The target is the hydrogenase maturation factor HypA from Beijerinckia indica subsp. indica.

Target sequence: MHELSLCESVIETIMDNVRTHHFSQVRRVRLTVGRFAGVETEALRFSFDVVARGTLVEGAELELLEEPGAAWCFDCSETVPLMDRLDPCPRCGGTRLHPTAGTDVMIKDLEVI

Starting antibody Fv, with heavy (H:) and light (L:) chains each numbered sequentially: VH: QVQLVQSGAEVKKPGSSVKVSCKASGGTISLHEISWVRQAPGQGLEWMGWIFPIYGETNYAQKFQGRVIITADESSNTAYMELNSLKSEDTAVYYCAKLPISGGGLDFDVKVVAKDIWGQGTMVTVSS VL: DIVLTQTPLSLPVSLGDQASISCRSSQSLLDSNGNNNLHWYLQKPGQSPKLLIYKVSNRDSGVPDRFSGSGSGTDFTLKISRVEAEDLGVYFCSQKGPKNTVTFGAGTKLELK

Modelled complex:
């Protein structure tokens, strides 16, 4: 499942930092969630809770921040905002679009003790 | 909140060893980097080393390398510091402490909420 | 090892004075993530040390705003805008460096004239 794999990667990254920086508690994880990342928010929250069990991340607050979608329009030769990945260019109606933002899920930051 | 309670004062002869205990309550010691810091009378603070019990890792200050042994017993929730080959210069108050950690990540920020927890100190007097 | 040099070692004051304490590091304290892991502790007579300011300028909970920290790299300063009786004691700077090693400055005794 896409959300489960993402959470496994996120928590693995956090736990690698525990060994290096000796965190004793993770209080909050903030993720940016791209509009085009193909991620359902409630499934991501559920997956995070499941994967965090038994780790130092268990019980941490999860904050999800939306990253808006954008794409390069080859017909307009500029970056345009895009609400859905399959929408045409809002300026010209063209379909020659290459996504430039909103495609990933990323750790924005952590709050730790 | 985690609290650290240390063993009582000790008087030792030169050449002997001392082992000071540091019991944690209100939390599990294995999840904390526990440092030992000493302070000779009227002097400053001197870091001796730490243990990170969850990974079984220790690190000792260069000055104490070879004379200090820091251990933890998870079943009793207690850390220990043993200092060997005692000299009169080792007369000091010995603290166990959780000190603030370093933050950081490769592709993201880490906000560290600094916390410190100090034991009450254990006076060790080395005299002939 | 990183050496922290505090000046002055003794700082006699009258209540209400401004006070300034310097901590100079033998090496930059900027870590690979852009943090200066330089902390200030106050040890009042007969007590264990207690964190006052962390990561250069952040006051610990309950620390009055008359305390401020500044600096970067190798040069750091703790200032007290108006000294009160409860501020008397010994101030230590501290750093946590590579492999989580810790050093302390020699201390600055803030005392009445």
């Amino acid at each position: 499942m896409h959300e489960l794999s993402l959470c496994e990667s996120v928590i693995e990254t956090i736990m690698d930092n525990v060994r290096t920086h000796h965190f004793s508690q993770v209080r909050r994880v903030r993720l940016t969630v791209g509009r085009f990342a193909g991620v359902e928010t409630e499934a991501l929250r559920f997956s995070f809770d499941v994967v965090a069990r038994g780790t130092l991340v268990e019980g941490a607050e999860l904050e999800l921040l939306e990253e808006p979608g954008a794409a390069w329009c080859f017909d307009c030769s500029e970056t345009v905002p895009l609400m859905d990945r399959l929408d045409p260019c809002p300026r010209c109606g063209g379909t020659r679009l290459h996504p430039t933002a909103g495609t990933d899920v990323m750790i924005k930051d952590l709050e730790v003790i | 909140q985690v609290q650290l309670v240390q063993s009582g004062a000790e008087v030792k002869k030169p050449g002997s060893s001392v082992k000071v205990s540091c019991k944690a309550s209100g939390g599990t010691i294995s999840l904390h980097e526990i440092s030992w810091v000493r302070q000779a009378p009227g002097q400053g603070l001197e870091w001796m080393g730490w243990i990170f019990p969850i990974y079984g890792e220790t690190n000792y200050a260069q000055k104490f390398q070879g004379r200090v042994i820091i251990t933890a017993d998870e079943s009793s929730n207690t850390a220990y510091m043993e200092l060997n080959s005692l000299k009169s210069e080792d007369t000091a108050v010995y603290y166990c402490a959780k000190l603030p950690i370093s933050g950081g990540g490769l592709d993201f920020d880490v906000k560290v909420v600094a916390k410190d927890i100090w034991g009450q100190g254990t006076m060790v007097t080395v005299s002939s | 090892d990183i050496v922290l040099t505090q000046t002055p070692l003794s700082l006699p004051v009258s209540l209400g004075d401004q006070a300034s304490i310097s901590c100079r590091s033998s090496q930059s304290l900027l870590d690979s993530n852009g943090n200066n892991n330089l902390h200030w502790y106050l040890q009042k007579p007969g007590q264990s040390p207690k964190l006052l300011i962390y990561k250069v300028s952040n006051r610990d909970s309950g620390v009055p705003d008359r305390f401020s920290g500044s600096g970067s790299g190798t040069d750091f300063t703790l200032k007290i805008s108006r000294v009160e009786a409860e501020d008397l004691g010994v101030y230590f700077c501290s750093q946590k460096g590579p492999k989580n090693t810790v050093t302390f400055g020699a201390g600055t005794k803030l005392e009445l004239k």

All structures and binding outcomes described here are computed, not measured.

The first variant swaps L to K at position H:31, I to L at H:101 and V to I at H:110, and the predicted effect on binding is favorable. In CDR-H3, H:I110 keeps the valine's contacts with target F23 and V112 and adds N17 and L110, suggesting that its extra carbon fills available space. H:L101 stays against target H22 and F23 but leaves I113. In CDR-H1, H:K31 turns a marginal contact into packing against target L56 and a backbone hydrogen bond to S24. No single swap can be credited, and all three enter the template, the best design so far, on which new variants are built.

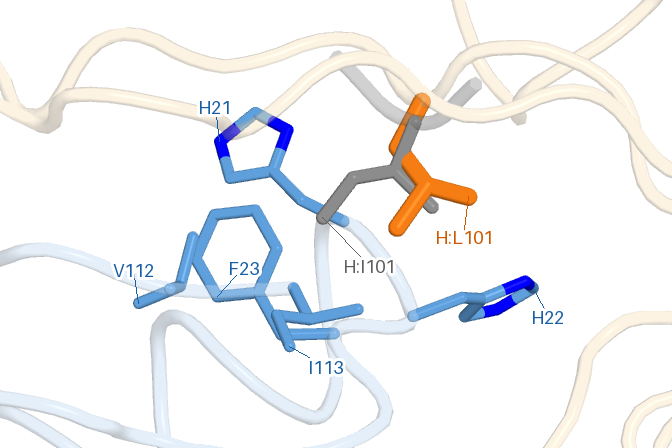
The I to L swap at H:101 near target H22, F23 and I113, with the old side chain gray, the new one orange and target residues blue. Here and below, any dashes link polar atoms that lie close in one sampled model; the description keeps to bonds found in a majority of the models.

The modeled complex suggests that F to Y at H:52, together with V to P at H:112, tightens binding relative to the template. In CDR-H2, H:Y52 retains target H22, adds V18 and hydrogen bonds to the backbone of F23. H:P112 touches target V112 as the valine did, so any benefit from proline may lie in restraining CDR-H3. Both swaps are carried forward.

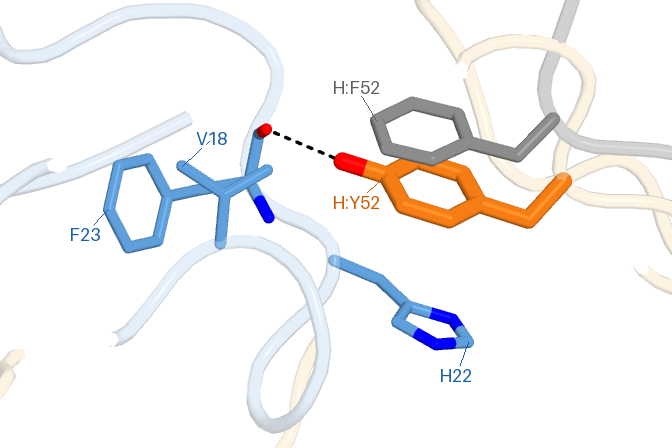
The F to Y swap at H:52 beside target V18, H22 and F23.

Carrying I to T at H:110, the binder is predicted to be greatly impaired. Isoleucine in the template lies against target N17, H21 and V112, whereas threonine meets F23 and V112. The binder also loses contacts with target V18 and H22 elsewhere. A smaller, polar side chain probably fills this site poorly, and the template keeps H:I110.

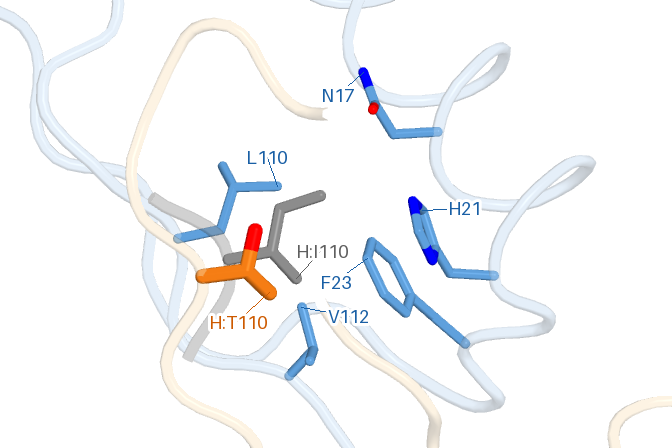
The I to T swap at H:110 among target N17, H21, F23 and V112.

For V to S at H:113, the computed call is weakened binding. The backbone hydrogen bond with target V112 survives, but serine lacks the valine's packing against target R27 and E111. Backbone pairing at this CDR-H3 position thus appears to benefit from a nonpolar side chain covering the stems of those charged residues. The swap is dropped.

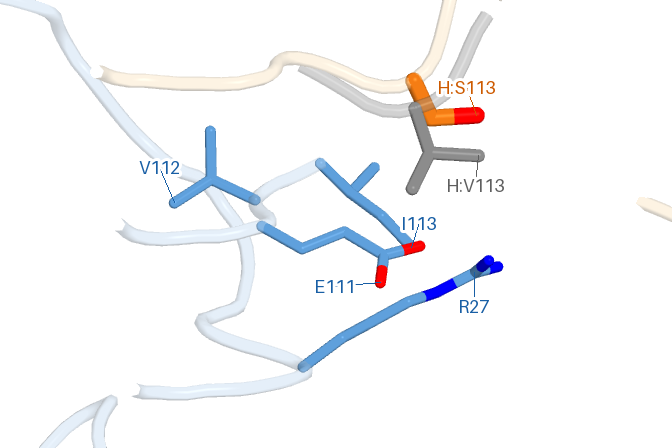
The V to S swap at H:113 with target R27, E111 and V112.

Combining G to L at H:104, K to N at H:111 and P to M at H:112 has a strongly unfavorable predicted effect. H:N111 preserves the backbone bonds to target L110 and V112 and removes a positive charge near target R28 and R30, but forfeits the salt bridge to target D109. H:M112 only grazes target V112, while H:L104 gains a backbone hydrogen bond to target H21. Losing the salt bridge or the proline could explain the result, and the template is unchanged.

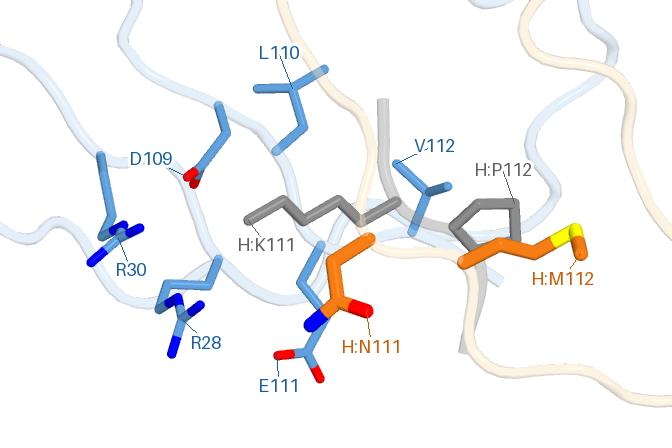
The swaps K to N at H:111 and P to M at H:112 near target R28, R30, D109 and V112.

Modeling suggests that Y to K at H:52 with D to M at H:109 loosens binding greatly. In the template, H:Y52 rests on target V18 and H22, and H:D109 pairs its backbone with target L110. The variant cannot be placed reliably on the target, so its contacts are unknown. Trading an aromatic ring for a charge is a plausible but unisolated cause, and neither swap is kept.

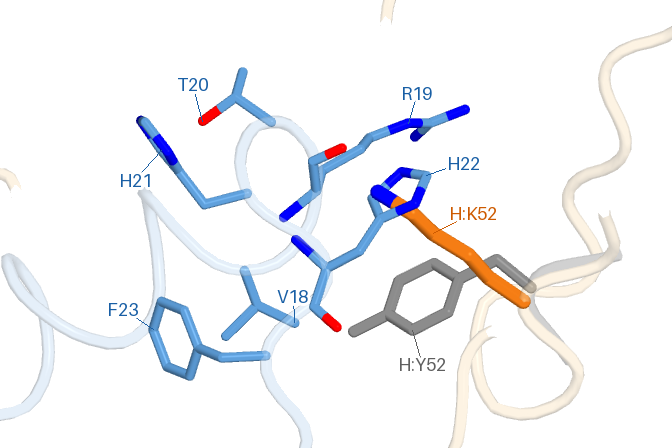
The Y to K swap at H:52, laid onto the template's pose, with target V18, H22 and F23.

With N to P at L:100, the binder is expected to bind far less well than the template. This CDR-L3 asparagine hydrogen bonds to target H22 and the backbone of T20, and also lies against H22. Proline has no hydrogen bond donor and makes no consistent target contact, which likely accounts for the loss. L:N100 stays.

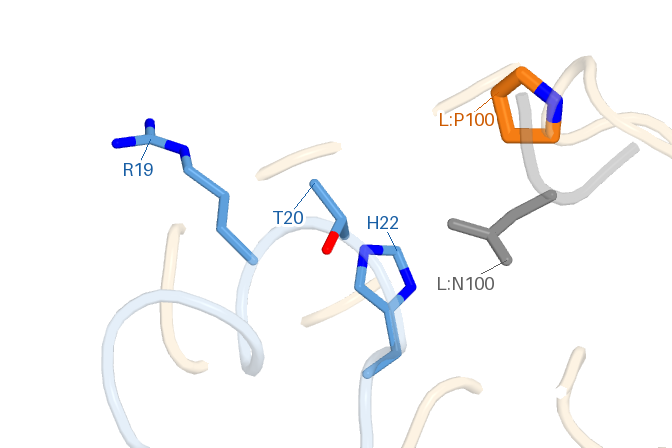
The N to P swap at L:100 beside target R19, T20 and H22.

The prediction for F to N at H:108 is much weaker binding. The phenylalanine, in CDR-H3, spans T13 on a target helix and I107 and L110 on a target strand. No dependable binding geometry emerges with asparagine, which is probably too small and polar for this largely hydrophobic patch. The template stands.

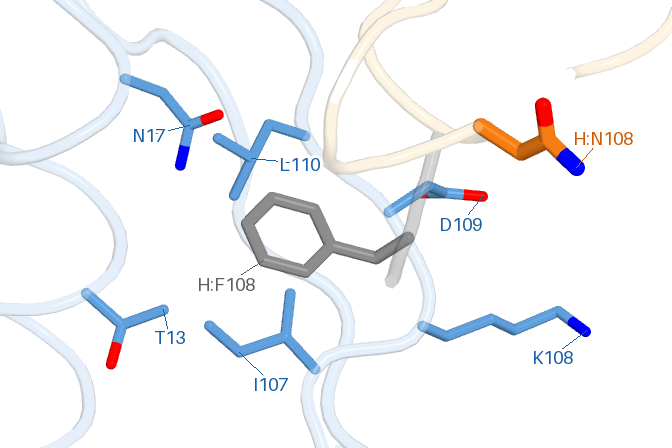
The F to N swap at H:108, overlaid on the template's pose, with target T13, I107 and L110.

Pairing F to L at H:108 with P to L at H:112 is computed to be highly unfavorable for binding. The modeled complex is too uncertain to show what replaces the ring's contacts or the proline's contact with target V112. Hydrophobicity alone may be insufficient at H:108, although the loss of proline could equally be responsible. Both swaps are discarded.

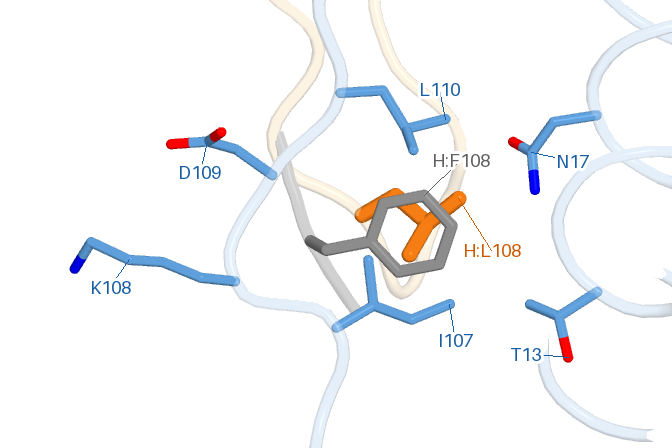
The F to L swap at H:108 near target T13, I107 and L110.

The modeled complex indicates that Y to F at H:52 tightens binding, and this variant becomes the template. Phenylalanine keeps the packing against target V18 and H22 while giving up the hydrogen bond to F23. The contacts do not readily explain the gain, though that bond may not repay the cost of stripping water from the hydroxyl. Because this restores the original residue, the earlier paired improvement can be traced to H:P112.

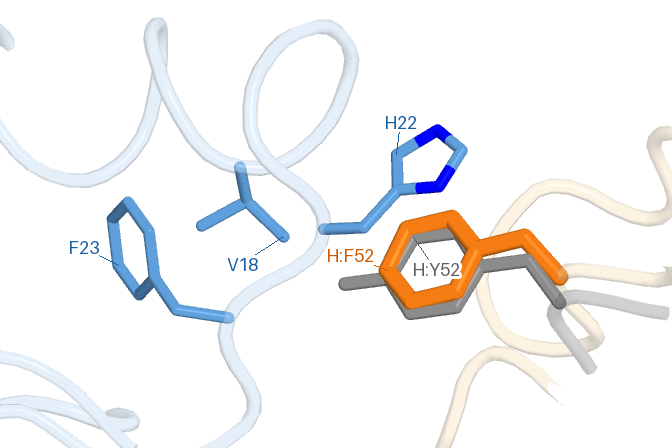
The Y to F swap at H:52 with target V18, H22 and F23.

Carrying Y to D at H:55 and K to P at H:115, the binder is severely impaired in predicted binding. H:Y55 in CDR-H2 covers target V18 and R19, while H:K115 scarcely reaches target I113. The variant has no reliable placement. Aspartate may sacrifice aromatic packing, or proline may distort the base of CDR-H3, and neither is adopted.

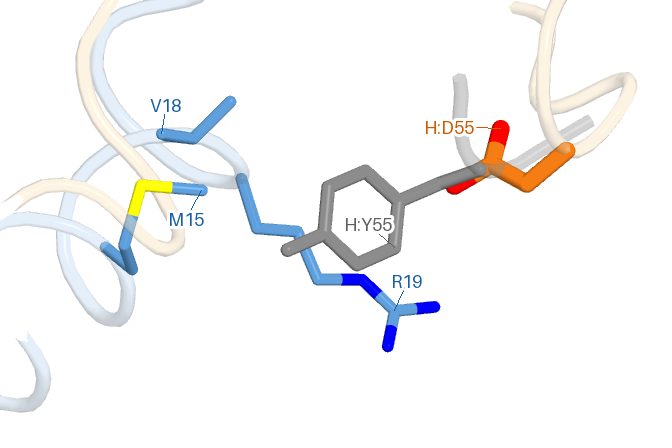
The Y to D swap at H:55, laid onto the template's pose, near target M15, V18 and R19.

For S to T at H:102 with P to I at H:112, the computed call is greatly weakened binding. H:T102 gains a backbone hydrogen bond to target H21, but H:I112 nearly loses the proline's contact with target V112, and H:E57 no longer packs against target R19. This fits a structural role for proline, though the swaps are not separated. The template is retained.

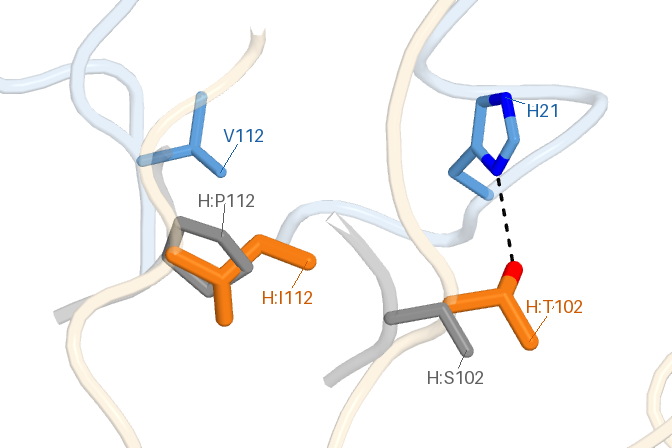
The swaps S to T at H:102 and P to I at H:112 with target H21 and V112.

A variant with G to N at H:105, I to N at H:110 and P to L at H:112 has a strongly unfavorable predicted effect, and its position on the target is unresolved. In the template, H:G105 only brushes target H21, whereas H:I110 and H:P112 both lie against target V112. A polar residue at H:110 is a likely contributor, given the threonine result. None of the swaps is kept.

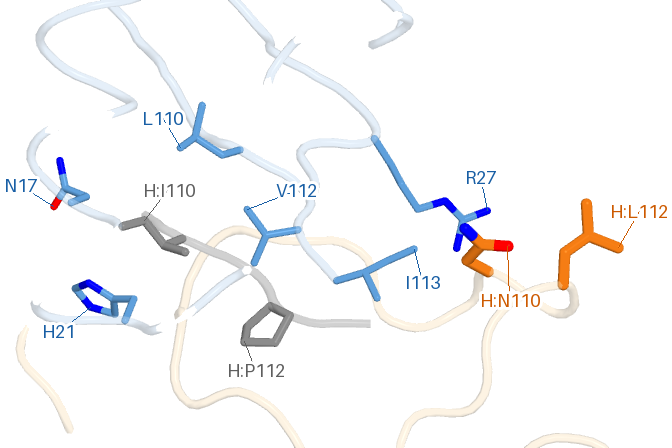
The swaps I to N at H:110 and P to L at H:112, overlaid on the template's pose, with target N17, H21 and V112.

Modeling suggests that L to D at H:101 loosens binding sharply. Leucine sits against the rings of target H22 and F23, and aspartate yields no trustworthy complex. Burying a carboxylate there is probably costly, and the template keeps H:L101.

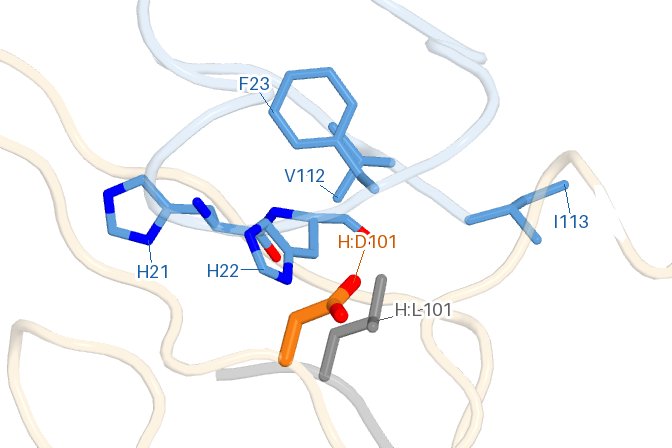
The L to D swap at H:101 beside target H21, H22 and F23.

The best design overall carries L to K at H:31, I to L at H:101, V to I at H:110 and V to P at H:112. It is predicted to bind far better than the starting antibody, with a confidently modeled interface.

Final sequence: VH: QVQLVQSGAEVKKPGSSVKVSCKASGGTISKHEISWVRQAPGQGLEWMGWIFPIYGETNYAQKFQGRVIITADESSNTAYMELNSLKSEDTAVYYCAKLPLSGGGLDFDIKPVAKDIWGQGTMVTVSS VL: DIVLTQTPLSLPVSLGDQASISCRSSQSLLDSNGNNNLHWYLQKPGQSPKLLIYKVSNRDSGVPDRFSGSGSGTDFTLKISRVEAEDLGVYFCSQKGPKNTVTFGAGTKLELK

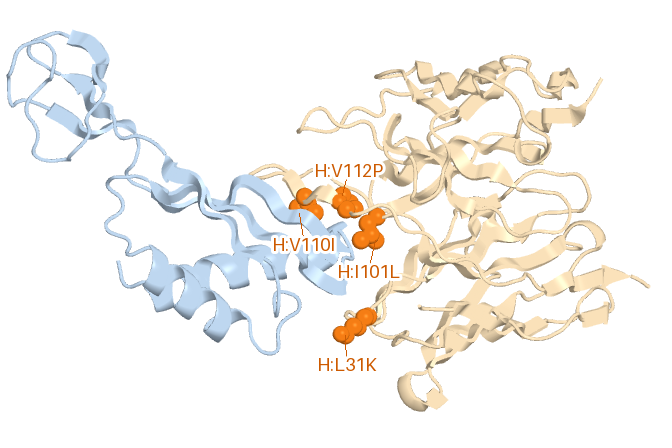
The whole final complex, with the target pale blue, the binder pale orange and side chains that differ from the start as orange spheres.

The predictions favor a CDR-H3 that pairs its backbone, through H:D109, H:K111 and H:V113, with the target strand from K108 to V112. Along that stretch they favor phenylalanine at H:108, isoleucine at H:110, proline at H:112 and valine at H:113, and possibly a positive charge at H:111 facing target D109. Around target V18 to F23, the preferred design offers nonpolar H:L101, aromatic rings at H:50, H:52 and H:55, a salt bridge from H:E57 and hydrogen bonds from H:E33 and L:N100. Phenylalanine is preferred to tyrosine at H:52. The predictions disfavor small polar or charged side chains at H:101, H:108, H:110 and H:113, proline at L:100 and, on the evidence of combined swaps, bulkier replacements for H:P112.